Interviewer: What chemical problem does this site pose?

Designer: The target is a toxin-binding domain of an Xre/MbcA/ParS-type antitoxin from Shewanella, and the binder is a nanobody. The site is mostly helical, with greasy side chains lying beside charged and polar ones. A binder has to cover the greasy part without burying a polar group unpaired or setting like charges together.

Interviewer: Here are the two chains, each numbered sequentially from its first residue.

Target sequence: MTKFYGDTIRLSFHKSHLFLVVITILRTFLKWRQLIMVTEAPSASELFRRACDIYDGDLVLAEQLFNSNIPALGNRKPNELLSSPDGRRLLDDLLLKIEYGEFS
Starting nanobody sequence: DVQLQESGGGSVQAGGSLTLSCTASGLVKNIIAMGWYRQAPGKERELIATILYFGTILYKDSVQGRFIITRDNTGDNTKSTVTLQMNRLKPEDTAVYYCNTDLVTSREPTWGQGTRVTVSS

Co-folded model of the target and the binder:
Amino acid sequence: MTKFYGDTIRLSFHKSHLFLVVITILRTFLKWRQLIMVTEAPSASELFRRACDIYDGDLVLAEQLFNSNIPALGNRKPNELLSSPDGRRLLDDLLLKIEYGEFS
Amino acid sequence: DVQLQESGGGSVQAGGSLTLSCTASGLVKNIIAMGWYRQAPGKERELIATILYFGTILYKDSVQGRFIITRDNTGDNTKSTVTLQMNRLKPEDTAVYYCNTDLVTSREPTWGQGTRVTVSS
């Protein structure tokens, strides 16, 4: 089998039936994940929970982050971004960068 | 670990008002957020109002200005009560309303049993 469906999976052609099944499953999963992200931003409580997780469950430190002017947010506070889906998506991106160390 | 007690609800004609109440007891100091979801028949459950740990309140656009969420915590920190005042009700507001709490110490939210609200034309 020589066709590719736009997704890259590192599988051997010796198991072409398994390759096709895995590709189909992955494409279906990626389609559902993309649809969810397009139609729904994380809730404000999910974002605050993620901040709490970053600080090992410390609600006070998470609150301090949400009330701080953040340069990467145009010197806005996370609290100011919670009312709009676009603001929540921007904050989600920031928290992922903080969590995985890409913020430098 | 909280227990939720829901009250309120019922049937009302369009333009009327209803008040829902939800009291959380137990580890209320650890509450990240309390709020209300609703689910109409054949539809997915949707968030309509929430109040965060530090007091920020958020509403779904379709209820903004009509619904008011407030919170009252006991001075000994053993109970937290949220109240949803629902004004100028519309038939579209007919649903089962669920109180919801998130705790920092739990990965799954705590849900109430649901309170039916029916708004007739």

Designer: At the start, CDR2 does most of the greasy work: Y53 and F54 both rest on the target's F48, and L58 covers the target's L82. CDR1 adds I32, and CDR3 brings D102 to the target's S45 and backbone hydrogen bonds to the target's R49.

Interviewer: How are effects judged?

Designer: Nothing here is measured in a laboratory; the structures are computed, and each effect is called from how a structure prediction model scores the interface.

Interviewer: The first candidate carries I32T in CDR1 and Y53W in CDR2. What do the old residues touch?

Designer: I32 lies against the target's F48 and R49, and Y53 against F48 and L59. Together the mutations are predicted to be harmless, roughly level with the parent sequence, which stays as it was. T32 and W53 both reach more of the target, W53 adding V60 and E63. However, the backbone hydrogen bonds from L103 and S106 to R49 disappear, so gains and losses may offset each other.

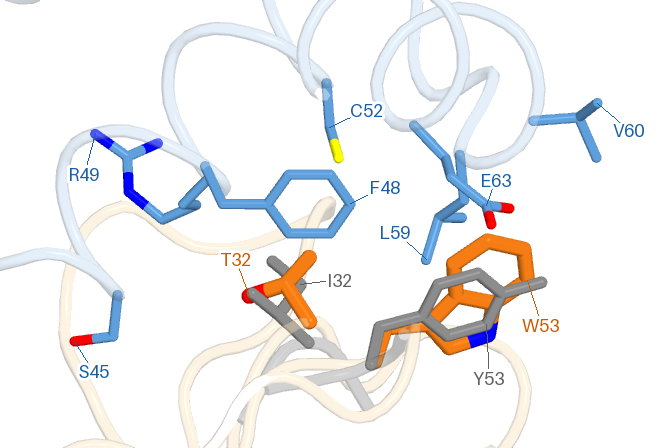
I32T and Y53W, with the old side chains in gray, the new ones in orange and the target's S45, F48, R49, C52, L59, V60 and E63 in blue. Only one of the repeated predictions is pictured each time, with dashes for its possible hydrogen bonds; the text goes by what most predictions agree on, which may be fewer bonds.

Interviewer: Next come F54S in CDR2 and D102E in CDR3.

Designer: F54 covers the target's F48, E63, F66 and N79, while D102 hydrogen-bonds to S45. This pair is predicted to be helpful, and it becomes the parent sequence. S54 keeps only E63. E102 holds the bond to S45 and adds a salt bridge with R49, which may help, since opposite charges attract. The two mutations are not separated, so neither earns the credit alone.

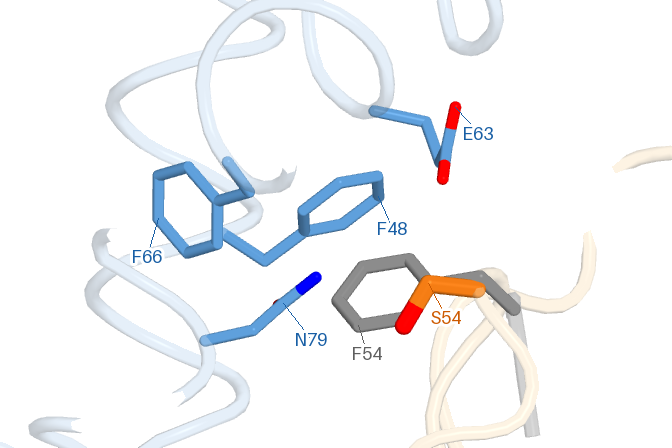
F54S beside the target's F48, E63, F66 and N79.

Interviewer: Then K29V in CDR1 and R107N in CDR3?

Designer: K29 only grazes the target's L59. R107 touches R49, a residue of like charge, but also forms a salt bridge with the target's D53. The candidate is predicted to be harmful, so both mutations are dropped. V29 does no more than K29 did, and N107 hardly meets R49. Uncharged asparagine cannot keep the salt bridge with D53, a plausible reason for the decline, even though S54 and T56 gain hydrogen bonds to N79.

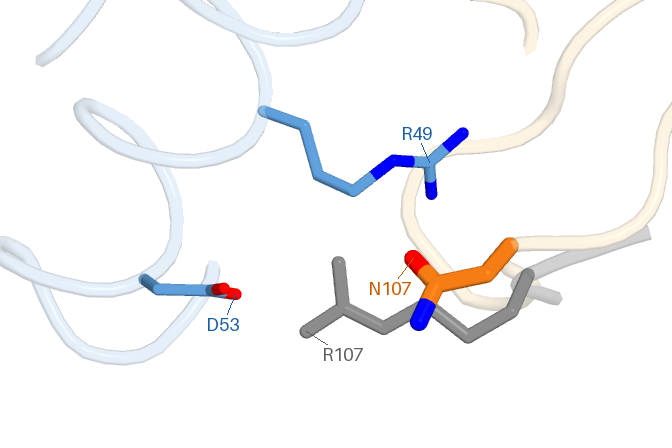
R107N near the target's R49 and D53.

Interviewer: The next candidate has three: I31W in CDR1, Y53F in CDR2 and V104M in CDR3.

Designer: I31 has no lasting contact with the target. Y53 covers F48, L59 and E63. V104 sits against C52 and L59, and its backbone hydrogen-bonds to R49. As a set, the mutations are predicted to be helpful, and all three are carried forward. F53 keeps every contact of Y53, W31 just reaches L59, and M104 adds D53 but loses the backbone bond. The longer methionine may fill more space, though the set doesn't show which mutation matters.

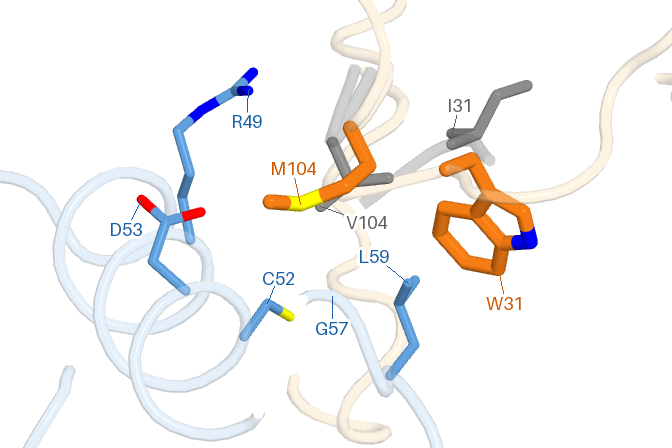
V104M and I31W near the target's R49, C52, D53, G57 and L59.

Interviewer: What about I32S in CDR1, with L103I and S106K in CDR3?

Designer: I32 lies on the target's S45, F48 and R49, while L103 and S106 each give R49 a backbone hydrogen bond. A large loss follows: the combination is predicted to be very harmful, and the parent sequence stands. The model no longer places the binder with any confidence, so there are no new contacts to read. One likely factor is K106, which brings positive charge towards the positively charged R49, but the three mutations can't be told apart.

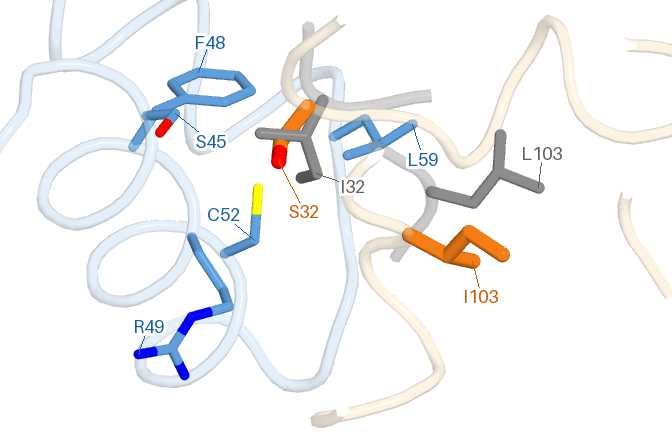
I32S and L103I near the target's S45, F48, R49, C52 and L59.

Interviewer: Now I32L in CDR1 and S54F in CDR2.

Designer: I32 has the same contacts as before. S54 now touches the target's F48 and F66, hydrogen-bonds to N79, and makes backbone hydrogen bonds to N67 and N79. Swapping both is predicted to be very harmful, and neither mutation is kept. Again the binder has no reliable placement. Phenylalanine's side chain can't hydrogen-bond as serine's can, which may count at a spot lined with asparagines.

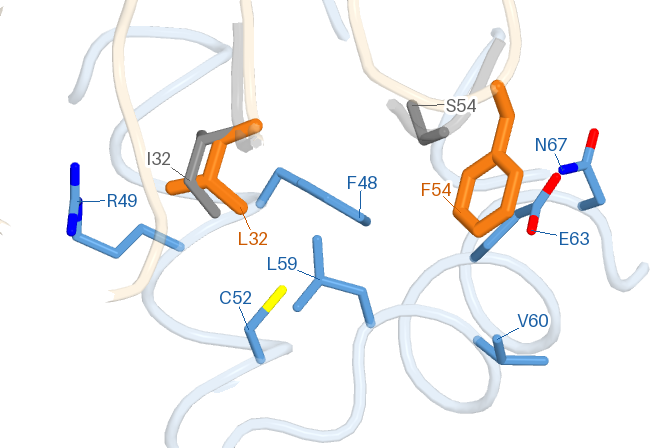
I32L and S54F laid onto the parent sequence's pose, near the target's F48, R49, C52, L59, V60, E63 and N67.

Interviewer: And A33S in CDR1, with F53L and L58S in CDR2?

Designer: A33 only brushes the target's S45. F53 covers F48, L59 and E63, and L58 covers L82 and S83. The trio is predicted to be very harmful, and the parent sequence is unchanged. With the binding arrangement uncertain, the contacts can't say why. L58S does trade a greasy side chain for a small polar one opposite the greasy L82, a reasonable suspect.

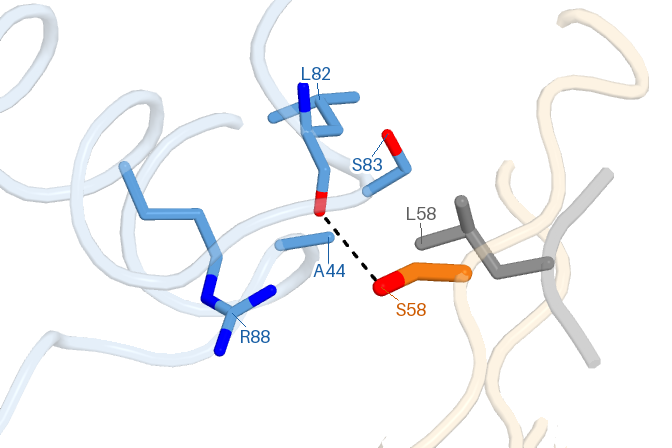
L58S near the target's A44, L82, S83 and R88.

Interviewer: F53L returns in the next candidate, this time with L103F in CDR3.

Designer: F53 still covers the target's F48, L59 and E63, and L103 still gives R49 a backbone hydrogen bond. The model expects this pair to be very harmful too, so it is set aside. Yet the contacts change little: L53 loses E63, F103 keeps the backbone bond, and E102 even gains a salt bridge with R49. Leucine is smaller than phenylalanine and not aromatic, which may matter, but the contacts don't account for so large a drop.

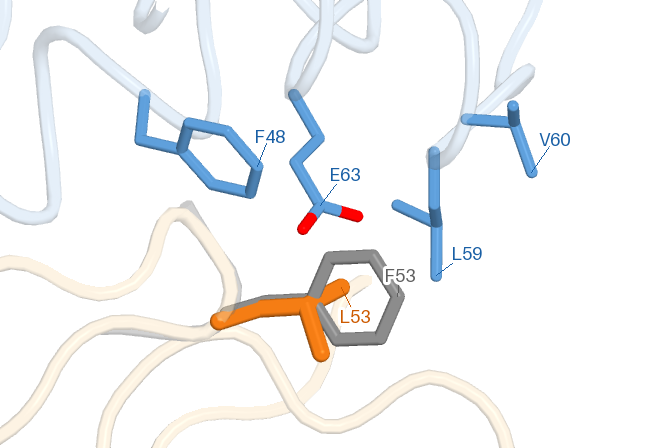
F53L near the target's F48, L59, V60 and E63.

Interviewer: Suppose position 53 becomes histidine: F53H in CDR2, with E102D in CDR3.

Designer: F53 has the contacts just described, and E102 hydrogen-bonds to the target's S45. By prediction this is very harmful, and the parent sequence remains. H53 keeps F48 and L59 but loses E63. D102 gives up S45 for a salt bridge with R49. Histidine is aromatic but more polar than phenylalanine, perhaps a poor match for greasy F48 and L59; the shorter D102 may share the blame.

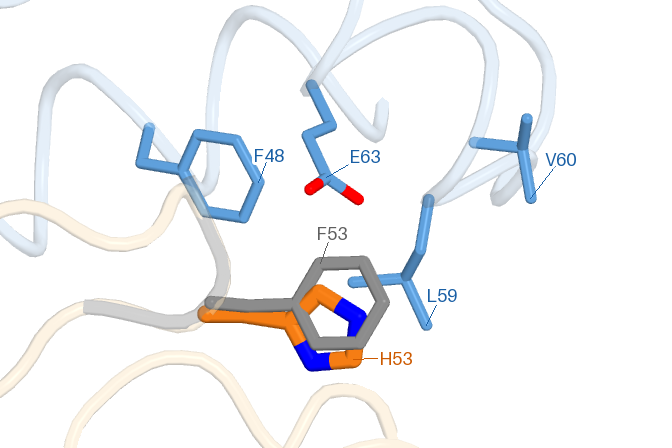
F53H near the target's F48, L59, V60 and E63.

Interviewer: Next, N30S in CDR1 and, once more, S54F in CDR2.

Designer: N30 rests on the target's L59, and S54 has its hydrogen bonds to N67 and N79 alongside F48 and F66. The outcome is predicted to be very harmful, and nothing is carried forward. This time the pose is readable: F54 covers F48, E63, F66 and N79, but the hydrogen bonds at 54 are gone, as is the one from T56 to N79. Lost polar pairing probably outweighs the extra greasy surface.

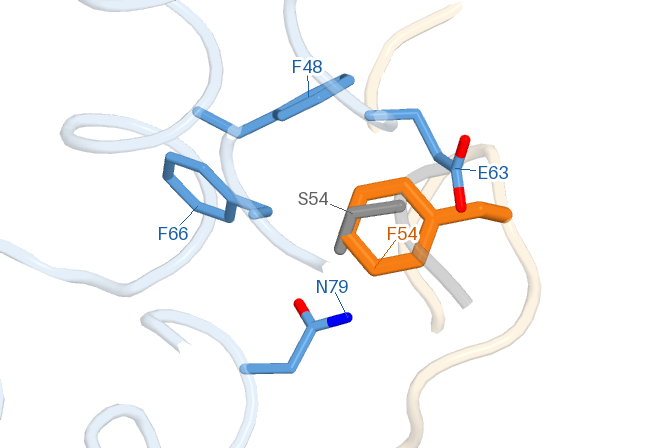
S54F near the target's F48, E63, F66 and N79.

Interviewer: Then T56A in CDR2 and M104V in CDR3.

Designer: T56 hydrogen-bonds to the target's N79 and also touches L82. M104 sits against C52, D53 and L59. These mutations are predicted to be helpful, and the candidate becomes the parent sequence. A56 keeps only a contact with N79. V104 stays on L59 and regains the backbone hydrogen bond to R49, while I32 now reaches C52. The recovered bond may help, but T56A isn't tested apart from it.

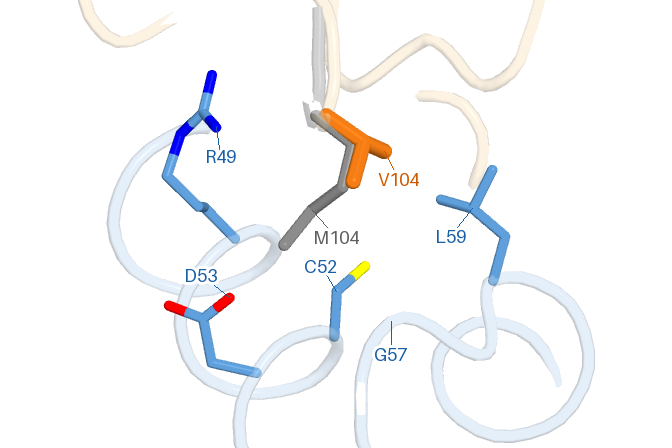
M104V near the target's R49, C52, D53, G57 and L59.

Interviewer: How about F53Y and L58R, both in CDR2?

Designer: F53 covers the target's F48, L59 and E63; L58 covers L82 and S83. The candidate is predicted to be harmful, so the parent sequence holds. Y53 keeps all three contacts. R58 stays on L82 but loses S83 and comes close to the target's R88. Two positive charges repel, which makes L58R the likelier problem.

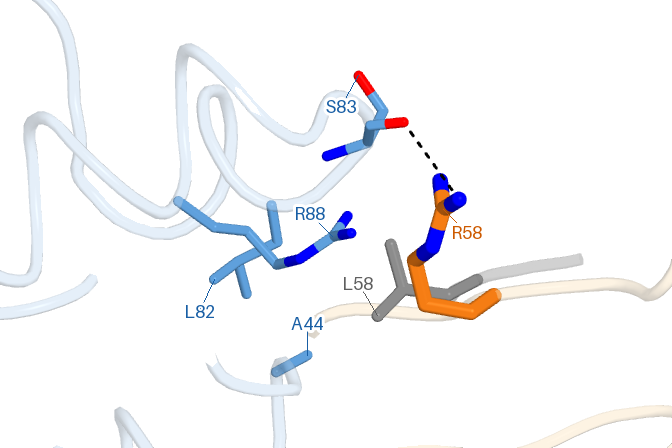
L58R near the target's A44, L82, S83 and R88.

Interviewer: Three mutations now: A56D in CDR2, with L103Y and V104E in CDR3.

Designer: A56 touches the target's N79. L103 and V104 each give R49 a backbone hydrogen bond, and V104 also lies on L59. Together the changes are predicted to be very harmful, and none is kept. The model can't settle on a placement. E104 would put a negative charge where valine meets greasy L59, a likely mismatch, though D56 and Y103 may contribute.

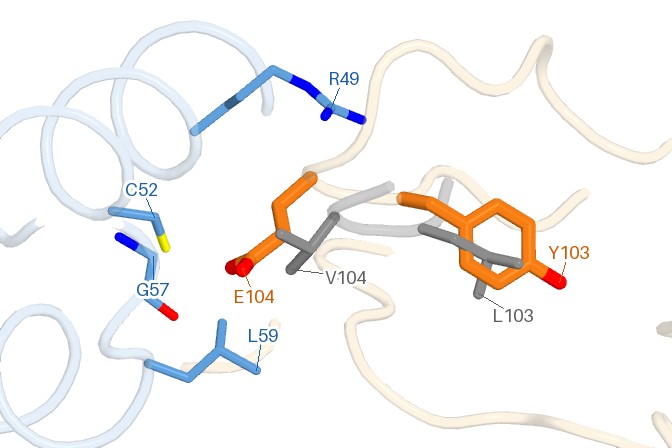
V104E and L103Y laid onto the parent sequence's pose, near the target's R49, C52, G57 and L59.

Interviewer: And I32W in CDR1 with F53M in CDR2?

Designer: I32 now lies on the target's S45, F48, R49 and C52, next to F53 on F48, L59 and E63. A very harmful effect is predicted, and the parent sequence is retained. No dependable pose remains to explain it. Tryptophan is much larger than isoleucine and may not fit, while M53 gives up the aromatic ring; the two can't be separated.

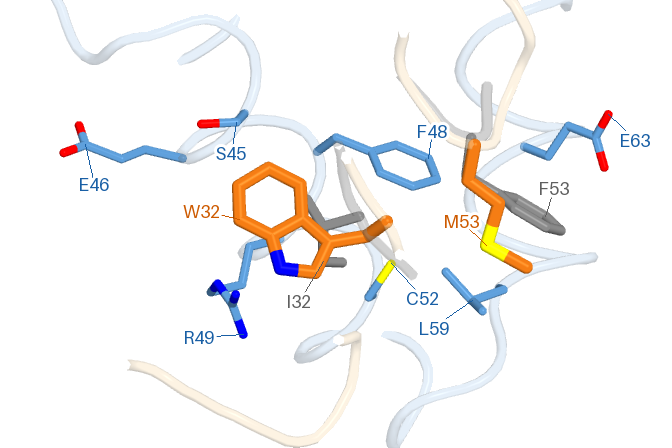
I32W and F53M laid onto the parent sequence's pose, near the target's S45, E46, F48, R49, C52, L59 and E63.

Interviewer: Now N30F and A33Q in CDR1, plus F53K in CDR2.

Designer: N30 rests on the target's L59, A33 skims S45, and F53 covers F48, L59 and E63. The set is predicted to be harmful and goes no further. F30 barely reaches L59, and Q33 gains S45, but K53 keeps only F48, and I32 loses S45 and C52. A charged lysine suits a greasy patch poorly, a likely part of the loss.

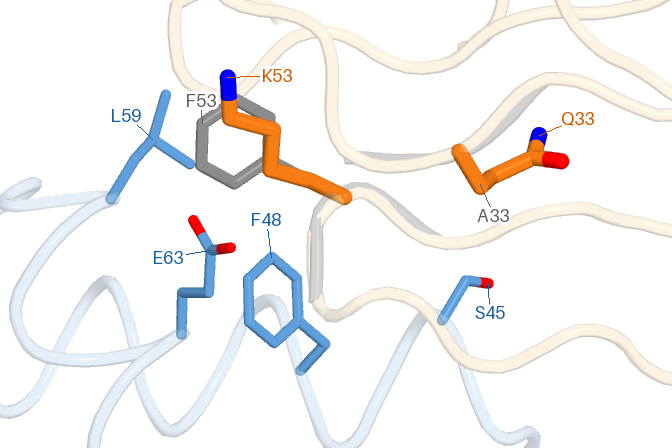
F53K and A33Q near the target's S45, F48, L59 and E63.

Interviewer: F53Y again, this time with V104L in CDR3?

Designer: F53 has its usual three contacts, and V104 lies on the target's L59 with its backbone bonded to R49. This one is predicted to be harmless, about equal to the parent sequence, which is not replaced. Y53 keeps all three contacts. L104 keeps the backbone bond but trades L59 for C52 and G57. Both swaps preserve the general character of the side chain, which may be why little changes.

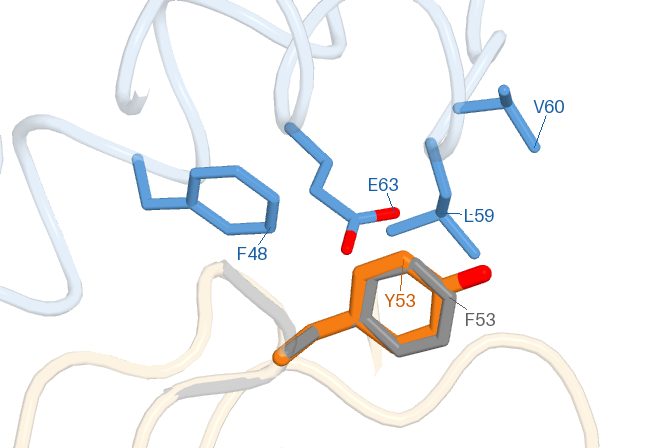
F53Y near the target's F48, L59, V60 and E63.

Interviewer: Which sequence stands at the end?

Designer: The one that gained T56A and M104V. Compared with the starting sequence it carries I31W, Y53F, F54S, T56A and D102E, with valine back at 104. It is predicted to be far better than the start, with a confidently modelled interface.

Final nanobody sequence: DVQLQESGGGSVQAGGSLTLSCTASGLVKNWIAMGWYRQAPGKERELIATILFSGAILYKDSVQGRFIITRDNTGDNTKSTVTLQMNRLKPEDTAVYYCNTELVTSREPTWGQGTRVTVSS

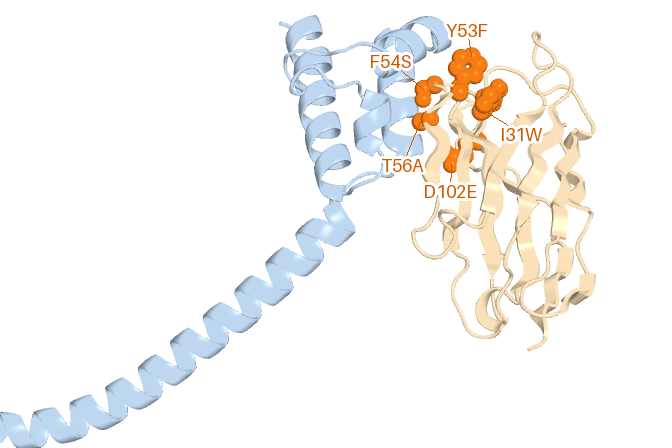
The whole final complex, with the target in pale blue, the binder in pale orange and the side chains that differ from the start as orange spheres.

Interviewer: So what does this target want from a binder?

Designer: At position 53, the predictions favor a large, mostly nonpolar aromatic side chain over the target's F48 and L59. Phenylalanine and tyrosine look nearly interchangeable, and tryptophan is tolerated in one pairing. Leucine, histidine, methionine and lysine appear only in harmful candidates, always with other mutations.

At 54, they favor small, polar serine, close to the target's N67 and N79. Phenylalanine fares badly both times it returns, whatever its partner.

At 58, keep a greasy leucine on the target's L82. Serine and arginine both sit in harmful sets, and arginine also approaches R88.

In CDR3, glutamate at 102 is favored for reaching the target's S45, though it is never tested alone. Position 104 accepts valine, methionine or leucine, while glutamate occurs only in a very harmful set. Residues 103, 104 and 106 offer backbone hydrogen bonds to R49, so leaving L103 and S106 alone is the cautious choice.

In CDR1, isoleucine at 32 is the safe option. Threonine is harmless in one early pairing, but serine, leucine and tryptophan all fall in very harmful combinations, so their own effects stay unclear.

Above all, avoid adding positive charge near R49 or R88, and avoid putting charge or strong polarity against the greasy patch. These are computed preferences, and whether any of these nanobodies really binds is unknown.